Side-chain edits to an antibody Fv against a Lactobacillaceae aldo/keto reductase

The starting design was an antibody Fv modelled against the end of a helix and the following loop in an aldo/keto reductase from Lactobacillaceae. Nothing was assayed: all structures and effects on binding are a model's predictions.

Target sequence, possibly one domain of the protein: MALEHAEVGNAINKSGIKREDIFLTTKAQTSGYRETKKGIDESLIRAQQDYFDLMIIHWPMSDSLGTYQALEEAYQAGKLRSIGLSNFNHDQVNEIMNNFDTKPVVDQIETSVFKQQKKMHKYLIENNIVHESWSPLGEG

Starting design: VH: EVQLVESGGGLVQPGGSLRLSCAASEFSISKYRMSWVRQAPGKGLEWVSVIRALGITKYADSVKGRFTISRDNSKNTLYLQMNSLRAEDTGVYYCARELQHYFDYWGQGTLVTVSS VL: DIQMTQSPSSLSASVGDRVTITCQASQDIIGDLNWYQQKPGKAPKLLIFDANKLHTGVPSRFSASGSGTDFTFTISSLQPEDIATYYCHQNRHPPWTFGQGTRLEIK

Co-folded model of the target and the binder:
């Protein structure tokens, strides 16, 4: 986890590509507000980055509302440019959306969220932005 | 069918107060984000306030500190307490249900006039 | 705050005409753009959500497209009952904001 973020940071620094031309995606596997808030900050430091373009909550866990709160605060602070969900069912997505202001841009189950992911991918291609995606919690 | 019925509008002097109500039917307001949206005469739409399903609230800067959104889940009724009213608060106030943060159902509106 | 700018502010068209309204966001909103119709003396009514999806019961003559900052709303064949003001609305970044409206009249 920590080594993967450091390797990403080193690769970006050596690449010669402008940061704004790179789309960095990572995943959160923490549960609850405190653990997730700490994890986001530590991941940014290790990656030597000011922000991630997308952070995806990998699985719904015991405190998904607390997890999403930490991501929304990080989004508002400019540490994340977007938030995604993975493996959330319809009811779990609705609970998130009914309790927070920042819409997730992806979820594998919801058709409208799926279309937003496709629109984001098209946007990246049209703007010549390199999409880099690493799995910080699993090399899968 | 989903219905939202606003009431409580009227004529009030600057600095005065009004409380708006929105009675909901055919769904539970406790399960949705509920908003107030206003429209000044001859003008466009302006979001005013939202209460989220778990009760956390948010306000437009123009009304912060003067307006309070609330609800009574047992009466399935949304409220907007408007204090320290100003002339620029004049308009039709709509209660709206949110689905995925867009407004899928609106009430008929209630007119608030703030005038000396 | 994200400003939403509609064009034109008003227009007049004949029954059967194709009508196009544009909406521009001051920041990228991806596809978090909705369109509402407000007939005179009535509450707004949702027509289109998520940039291009028709709400239940909306006639197929209404359509929309766009992503990022530039969005388009179209009525393929104008009908007399389409006299209204049309608003775009972004739901990506609070505070959620509306365009200034486009008033549509029939000649």
């Amino acid at each position: 986890m920590a080594l993967e973020h450091a390797e990403v940071g080193n690769a970006i620094n050596k690449s010669g590509i402008k940061r704004e031309d790179i789309f960095l995606t990572t995943k959160a596997q923490t549960s609850g507000y405190r653990e997730t808030k700490k994890g986001i900050d530590e991941s940014l430091i290790r990656a030597q980055q000011d922000y991630f373009d997308l952070m995806i909550i990998h699985w719904p866990m015991s405190d998904s509302l607390g997890t999403y709160q930490a991501l929304e605060e990080a989004y508002q602070a400019g540490k994340l440019r977007s938030i995604g969900l993975s493996n959330f069912n319809h009811d779990q997505v609705n609970e998130i959306m009914n309790n927070f202001d920042t819409k997730p841009v992806v979820d594998q189950i919801e058709t409208s969220v799926f279309k937003q992911q496709k629109k984001m991918h098209k946007y990246l291609i049209e703007n010549n932005i390199v999409h880099e995606s690493w799995s910080p919690l699993g090399e899968g | 069918e989903v219905q939202l019925v606003e009431s409580g509008g009227g004529l009030v002097q600057p600095g005065g107060s009004l409380r708006l109500s929105c009675a909901a039917s055919e769904f539970s307001i406790s399960k949705y984000r509920m908003s107030w949206v206003r429209q000044a005469p001859g003008k466009g739409l302006e979001w005013v306030s939202v209460i989220r399903a778990l009760g956390i609230t948010k306000y437009a800067d123009s009304v912060k500190g003067r307006f309070t959104i609330s609800r009574d889940n047992s009466k399935n009724t949304l409220y907007l307490q408007m204090n320290s009213l100003r002339a620029e608060d004049t308009g039709v106030y709509y209660c709206a249900r949110e689905l995925q943060h867009y407004f899928d159902y609106w009430g008929q509106g209630t007119l608030v006039t703030v005038s000396s | 705050d994200i400003q939403m700018t509609q064009s034109p502010s008003s227009l007049s068209a004949s029954v059967g005409d194709r009508v196009t309204i544009t909406c521009q966001a001051s920041q990228d909103i991806i596809g978090d753009l909705n369109w509402y119709q407000q007939k005179p003396g009535k509450a707004p009514k949702l027509l289109i959500f998520d940039a291009n999806k028709l709400h239940t019961g909306v006639p197929s003559r209404f359509s929309a497209s766009g992503s990022g900052t530039d969005f388009t709303f179209t009525i393929s064949s104008l009908q007399p009952e389409d006299i209204a003001t049309y608003y775009c609305h972004q739901n990506r970044h609070p505070p959620w904001t509306f365009g200034q409206g486009t008033r549509l009249e029939i000649k």

HC and LC mark the binder's heavy and light chains, and residues without a prefix belong to the target. Numbering is sequential along each chain and follows no antibody scheme.

The heavy chain covered the helix end, where the backbones of HC Lys31 and HC Ala53 hydrogen-bonded to Asn98, and HC Arg52 and HC Leu54 met Asn99. In the loop, Asp101 formed salt bridges with HC Arg33 and HC Lys58 and lay against HC His101 and LC Trp96. Lys103 paired with LC Asp32 and LC Asp50, while LC Arg92 bonded to its backbone. Further out, LC His93 reached Tyr75. Each variant below was made from the running best, initially this design, and compared with it.

(1) With tryptophan in place of HC Leu54, the variant seemed, in prediction, to bind less strongly than the running best. This CDR-H2 leucine had rested against Asn99 and hydrogen-bonded to it through its own backbone. The variant could not be placed reliably, so its contacts are unknown. An indole may have fitted poorly where leucine had lain against the helix end, and the edit was dropped.

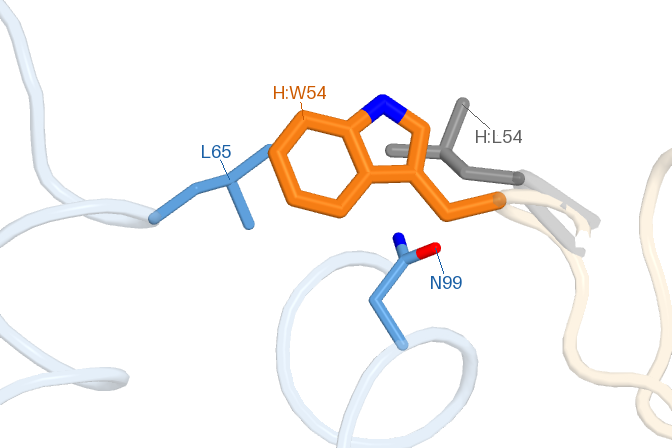
Tryptophan (orange) in place of HC Leu54 (gray), with the variant laid onto the earlier pose near target Leu65 and Asn99 (blue). Only one of the repeated predictions is pictured each time, with dashes for its possible hydrogen bonds; the description keeps to bonds found in a majority of the models.

(2) For isoleucine in place of HC Leu54, the expected binding was weaker than the running best's. Again no dependable pose emerged. Isoleucine matches leucine in size and hydrophobicity but branches closer to the backbone, which suggests that shape mattered beside Asn99. Leucine was retained.

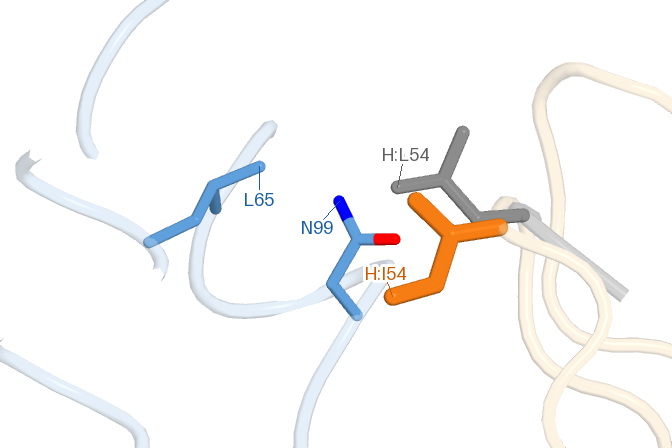
Isoleucine in place of HC Leu54, with Leu65 and Asn99.

(3) Under valine in place of LC Asn91, predicted binding was worse. The asparagine, in CDR-L3, had only grazed Lys103, and the variant's position on the target was uncertain. So faint a contact does not explain the loss by itself, though a branched, nonpolar side chain may have been a poor neighbour for the lysine's charge. The edit was discarded.

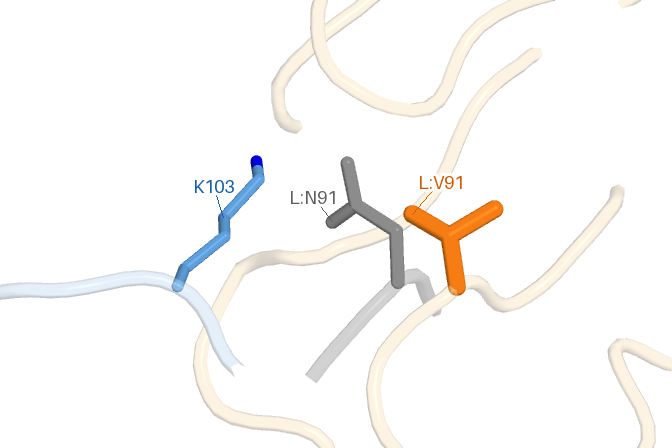
Valine in place of LC Asn91, with Lys103.

(4) The variant with glycine in place of HC Arg33 appeared in the model to bind less strongly than the running best. This CDR-H1 arginine had lain along Asn98, hydrogen-bonded to the backbone of Phe100 and formed a salt bridge with Asp101. Glycine has no side chain to do any of this, which probably explains why the model found no convincing pose. Arginine stayed.

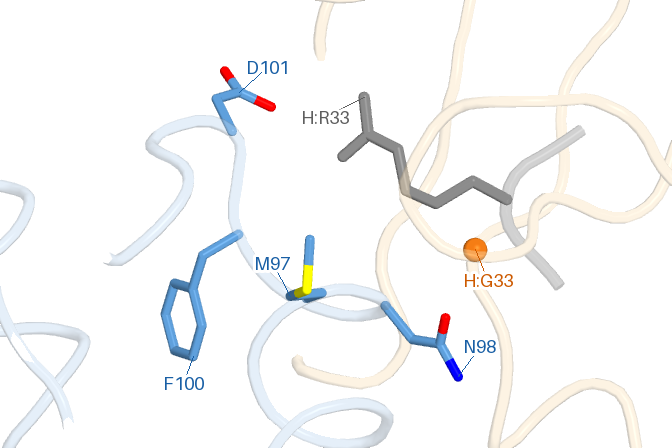
Glycine in place of HC Arg33, with Met97, Asn98, Phe100 and Asp101.

(5) For threonine in place of LC Lys53, binding was expected to be on par with the running best's. The lysine, in CDR-L2, had made no lasting contact with the target, whereas threonine hydrogen-bonded to Lys115. An exposed bond at the rim may gain little over bonds to water. The edit was not carried forward.

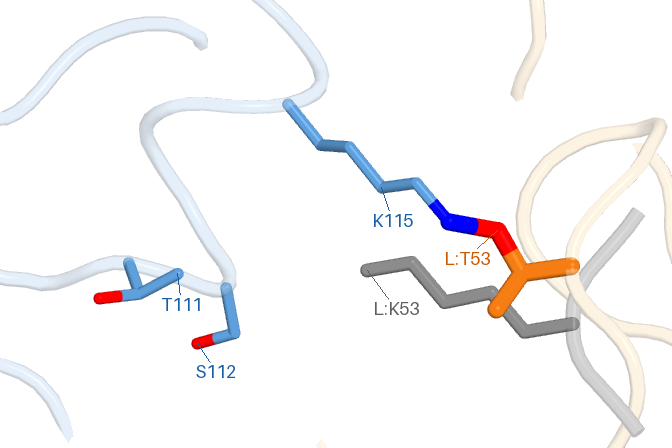
Threonine in place of LC Lys53, with Thr111, Ser112 and Lys115.

(6) Under aspartate in place of HC His101, computed binding was worse. This CDR-H3 histidine had hydrogen-bonded to the backbone of Met97, Phe100 and Asp101, and had sat against Asp101 and Lys103. No trustworthy pose was obtained for the variant. A carboxylate here would face the target's Asp101 and nearby backbone carbonyls, so repulsion is a plausible cause. The running best was unchanged.

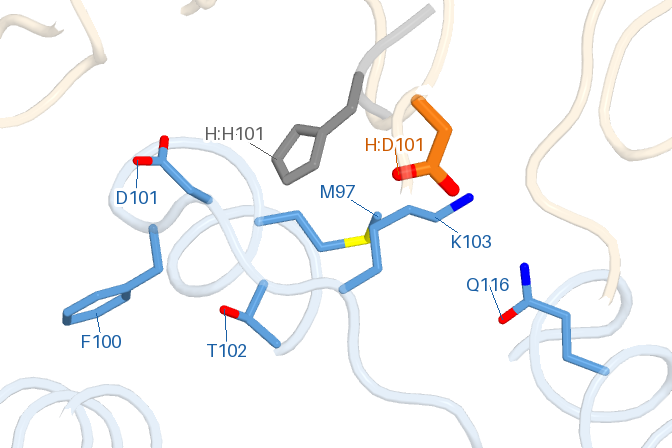
Aspartate in place of HC His101, with the variant laid onto the earlier pose beside Met97, Phe100, Asp101 and Lys103.

(7) With aspartate in place of LC Asn52, the modelled variant seemed to bind about as strongly as the running best. The CDR-L2 asparagine had no consistent partner, and the aspartate only brushed Lys119. The charges were complementary, but no salt bridge formed, and the edit was set aside.

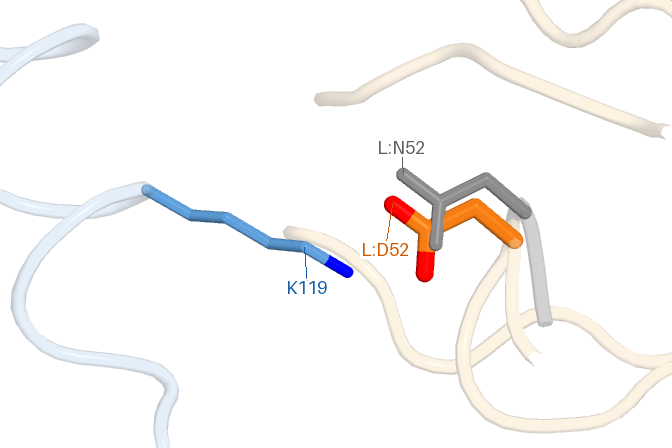
Aspartate in place of LC Asn52, with Lys119.

(8) For methionine in place of HC Arg33, the expectation was weaker binding than the running best's. The variant did not settle into a clear pose. Methionine keeps much of arginine's length and flexibility, but it can neither pair with Asp101 nor donate a hydrogen bond to the Phe100 backbone. A long side chain alone was apparently insufficient, and arginine was kept.

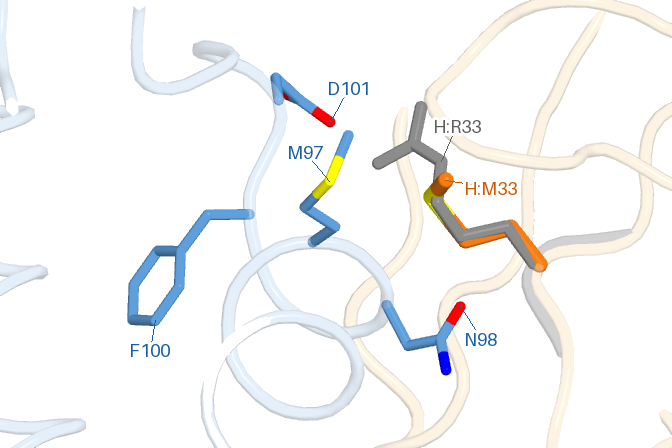
Methionine in place of HC Arg33, with the variant laid onto the earlier pose beside Met97, Asn98, Phe100 and Asp101.

(9) Under aspartate in place of LC Asn91, predicted binding was better. Where asparagine had made only glancing contact with Lys103, aspartate pressed against it and formed a salt bridge. The backbone of HC Gln100 also gained a hydrogen bond to that lysine. Since aspartate is nearly the same shape as asparagine, and valine had fared poorly here, the benefit probably came from adding negative charge alongside LC Asp32 and LC Asp50. This variant became the running best.

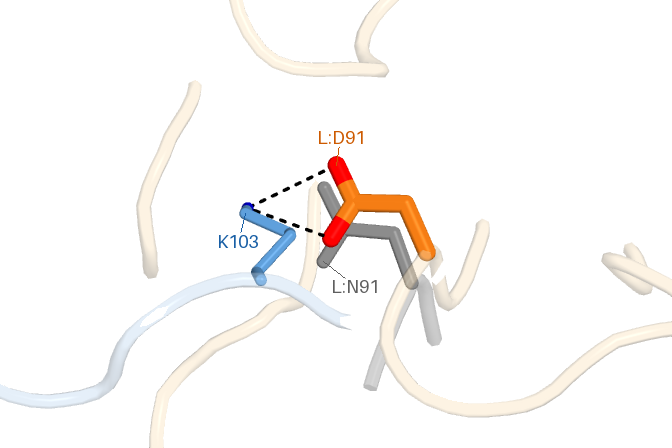
Aspartate in place of LC Asn91, with Lys103.

(10) The variant with leucine in place of HC His101 appeared, as computed, to bind more strongly than the running best. In that design the histidine had bonded to the backbone of Met97 and Phe100 and touched Met97, Asp101 and Lys103. Leucine gave up the hydrogen bonds and nestled against Asp101 and Lys103. The contacts alone do not explain the gain, but leucine may have filled the space with less cost in shedding water. It also suggests that aspartate's problem here had been its charge more than any lost bonds. The edit was carried forward with LC Asp91.

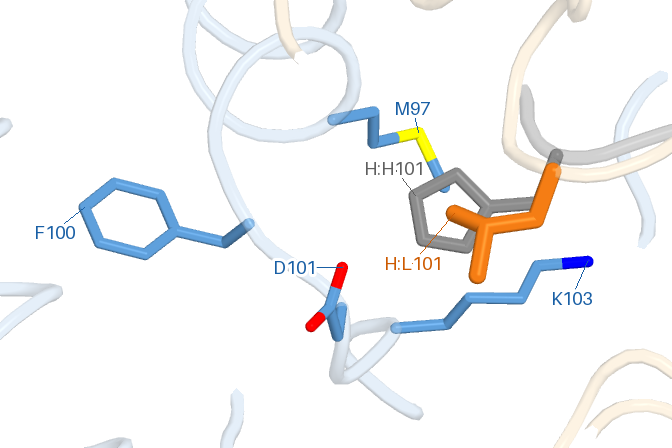
Leucine in place of HC His101, with the old binder laid onto the new pose beside Met97, Phe100, Asp101 and Lys103.

(11) For phenylalanine in place of HC Arg33, the expected binding was far weaker than the running best's. The model could not locate the variant with any certainty. A rigid, uncharged ring cannot reproduce arginine's bonds to Asp101 and the Phe100 backbone, and it may also have crowded Asn98. The edit was rejected.

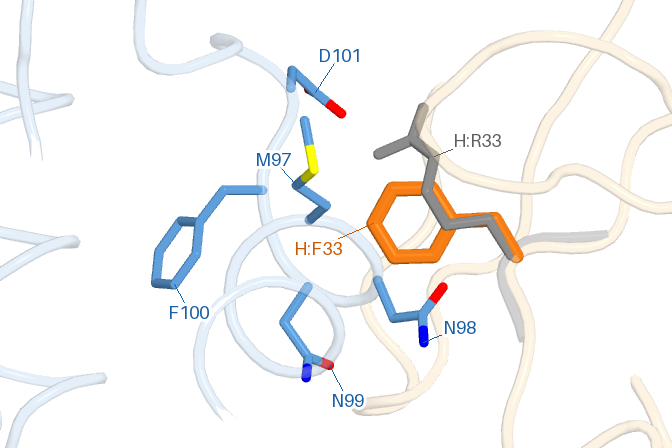
Phenylalanine in place of HC Arg33, with the variant laid onto the earlier pose beside Asn98, Phe100 and Asp101.

(12) Under proline in place of HC Ala53, modelled binding was worse. The CDR-H2 alanine had touched Asn98 and shared a backbone-to-backbone hydrogen bond with it. Proline, which has no amide hydrogen, kept the contact but lost the bond. The backbone bonds from HC Lys31 to Asn98 and from HC Leu54 to Asn99 also disappeared, although LC His93 gained packing against Tyr75. Proline probably disturbed the fit around the whole helix end, and alanine was retained.

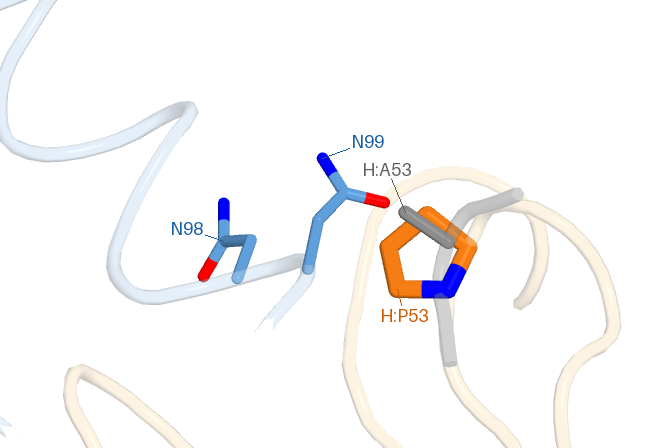
Proline in place of HC Ala53, with Asn98 and Asn99.

(13) With methionine in place of HC Gln100, the variant was predicted to bind about as strongly as the running best. The CDR-H3 glutamine had hydrogen-bonded to Asn94 and leaned on Met97. Methionine lost that bond but lay against both Val93 and Met97, and its backbone bonded to Lys103. LC His93 again gained packing against Tyr75. The gains and the loss may have roughly cancelled, and glutamine stayed.

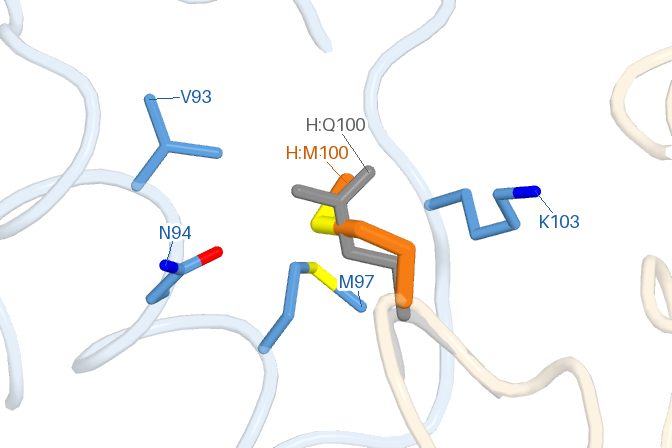
Methionine in place of HC Gln100, with the old binder laid onto the new pose beside Val93, Asn94, Met97 and Lys103.

(14) For lysine in place of HC Arg52, binding was expected to be stronger than the running best's. In that design the CDR-H2 arginine had touched Asn99 and Phe100, bonded to the Asn99 backbone and formed a salt bridge with Asp101. Lysine kept only the contact with Asn99 and the salt bridge. These losses do not account for an improvement, though a slimmer cation may have fitted more easily among the other side chains around Asp101. The variant became the running best.

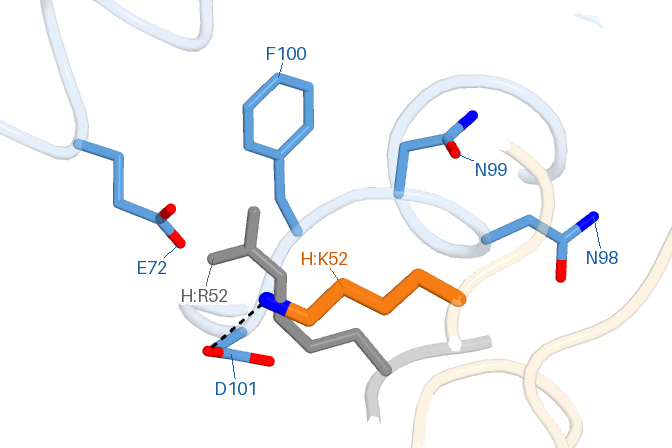
Lysine in place of HC Arg52, with Asn99, Phe100 and Asp101.

(15) Under leucine in place of HC Arg33, predicted binding was far worse, and the variant's pose remained unresolved. Like glycine, methionine and phenylalanine, leucine lacks the charged, hydrogen-bonding tip that had engaged Asp101 and the Phe100 backbone. That shared deficit is the simplest reading of the outcomes at this position. Arginine was retained.

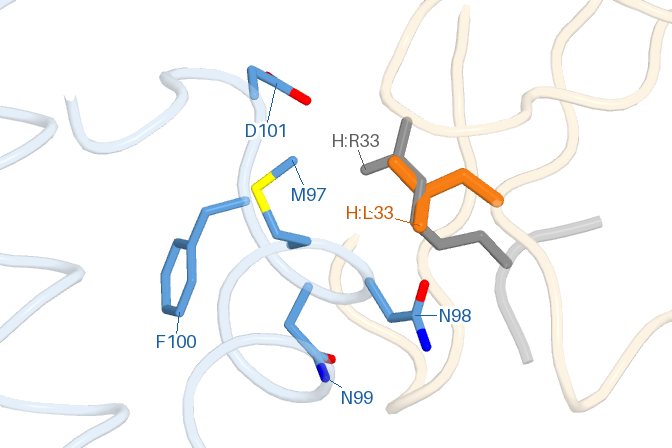
Leucine in place of HC Arg33, with Asn98, Phe100 and Asp101.

The best design overall combined LC Asp91, HC Leu101 and HC Lys52. It was predicted to bind far better than the start, although its modelled interface was only moderately certain. In that model HC Leu101 rested against Met97 and Asp101, and CDR-L1 reached Tyr123 through LC Asp28 and Val105 through LC Ile30.

Final design: VH: EVQLVESGGGLVQPGGSLRLSCAASEFSISKYRMSWVRQAPGKGLEWVSVIKALGITKYADSVKGRFTISRDNSKNTLYLQMNSLRAEDTGVYYCARELQLYFDYWGQGTLVTVSS VL: DIQMTQSPSSLSASVGDRVTITCQASQDIIGDLNWYQQKPGKAPKLLIFDANKLHTGVPSRFSASGSGTDFTFTISSLQPEDIATYYCHQDRHPPWTFGQGTRLEIK

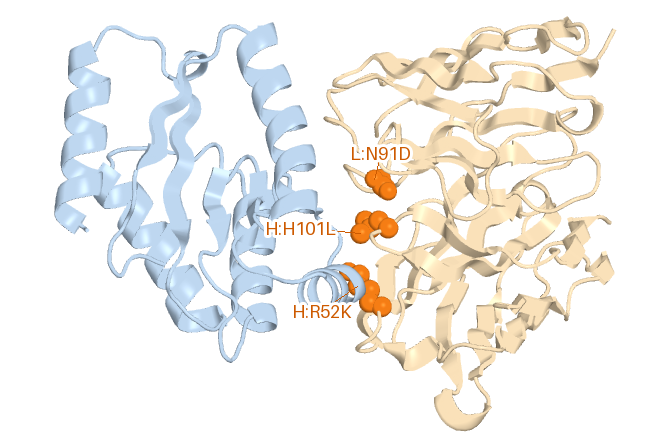
The whole final complex, with the target in pale blue, the binder in pale orange and the side chains that differ from the start as orange spheres.

For this target, the predictions favor a binder that answers the two charges on the loop. Asp101 calls for cations: arginine at HC 33, lysine in preference to arginine at HC 52, and the untested lysine at HC 58. Lys103 calls for carboxylates, with aspartate at LC 91 joining those at LC 32 and LC 50. Between these charges, leucine is favored at HC 101. At the helix end, the predictions favor alanine at HC 53 and leucine at HC 54, preserving the backbone bonds to Asn98 and Asn99.

They disfavor nonpolar replacements at HC 33, aspartate at HC 101, valine at LC 91, proline at HC 53, and tryptophan or isoleucine at HC 54. HC 100 accepted either glutamine or methionine, and new rim contacts from LC 52 and LC 53 made little predicted difference.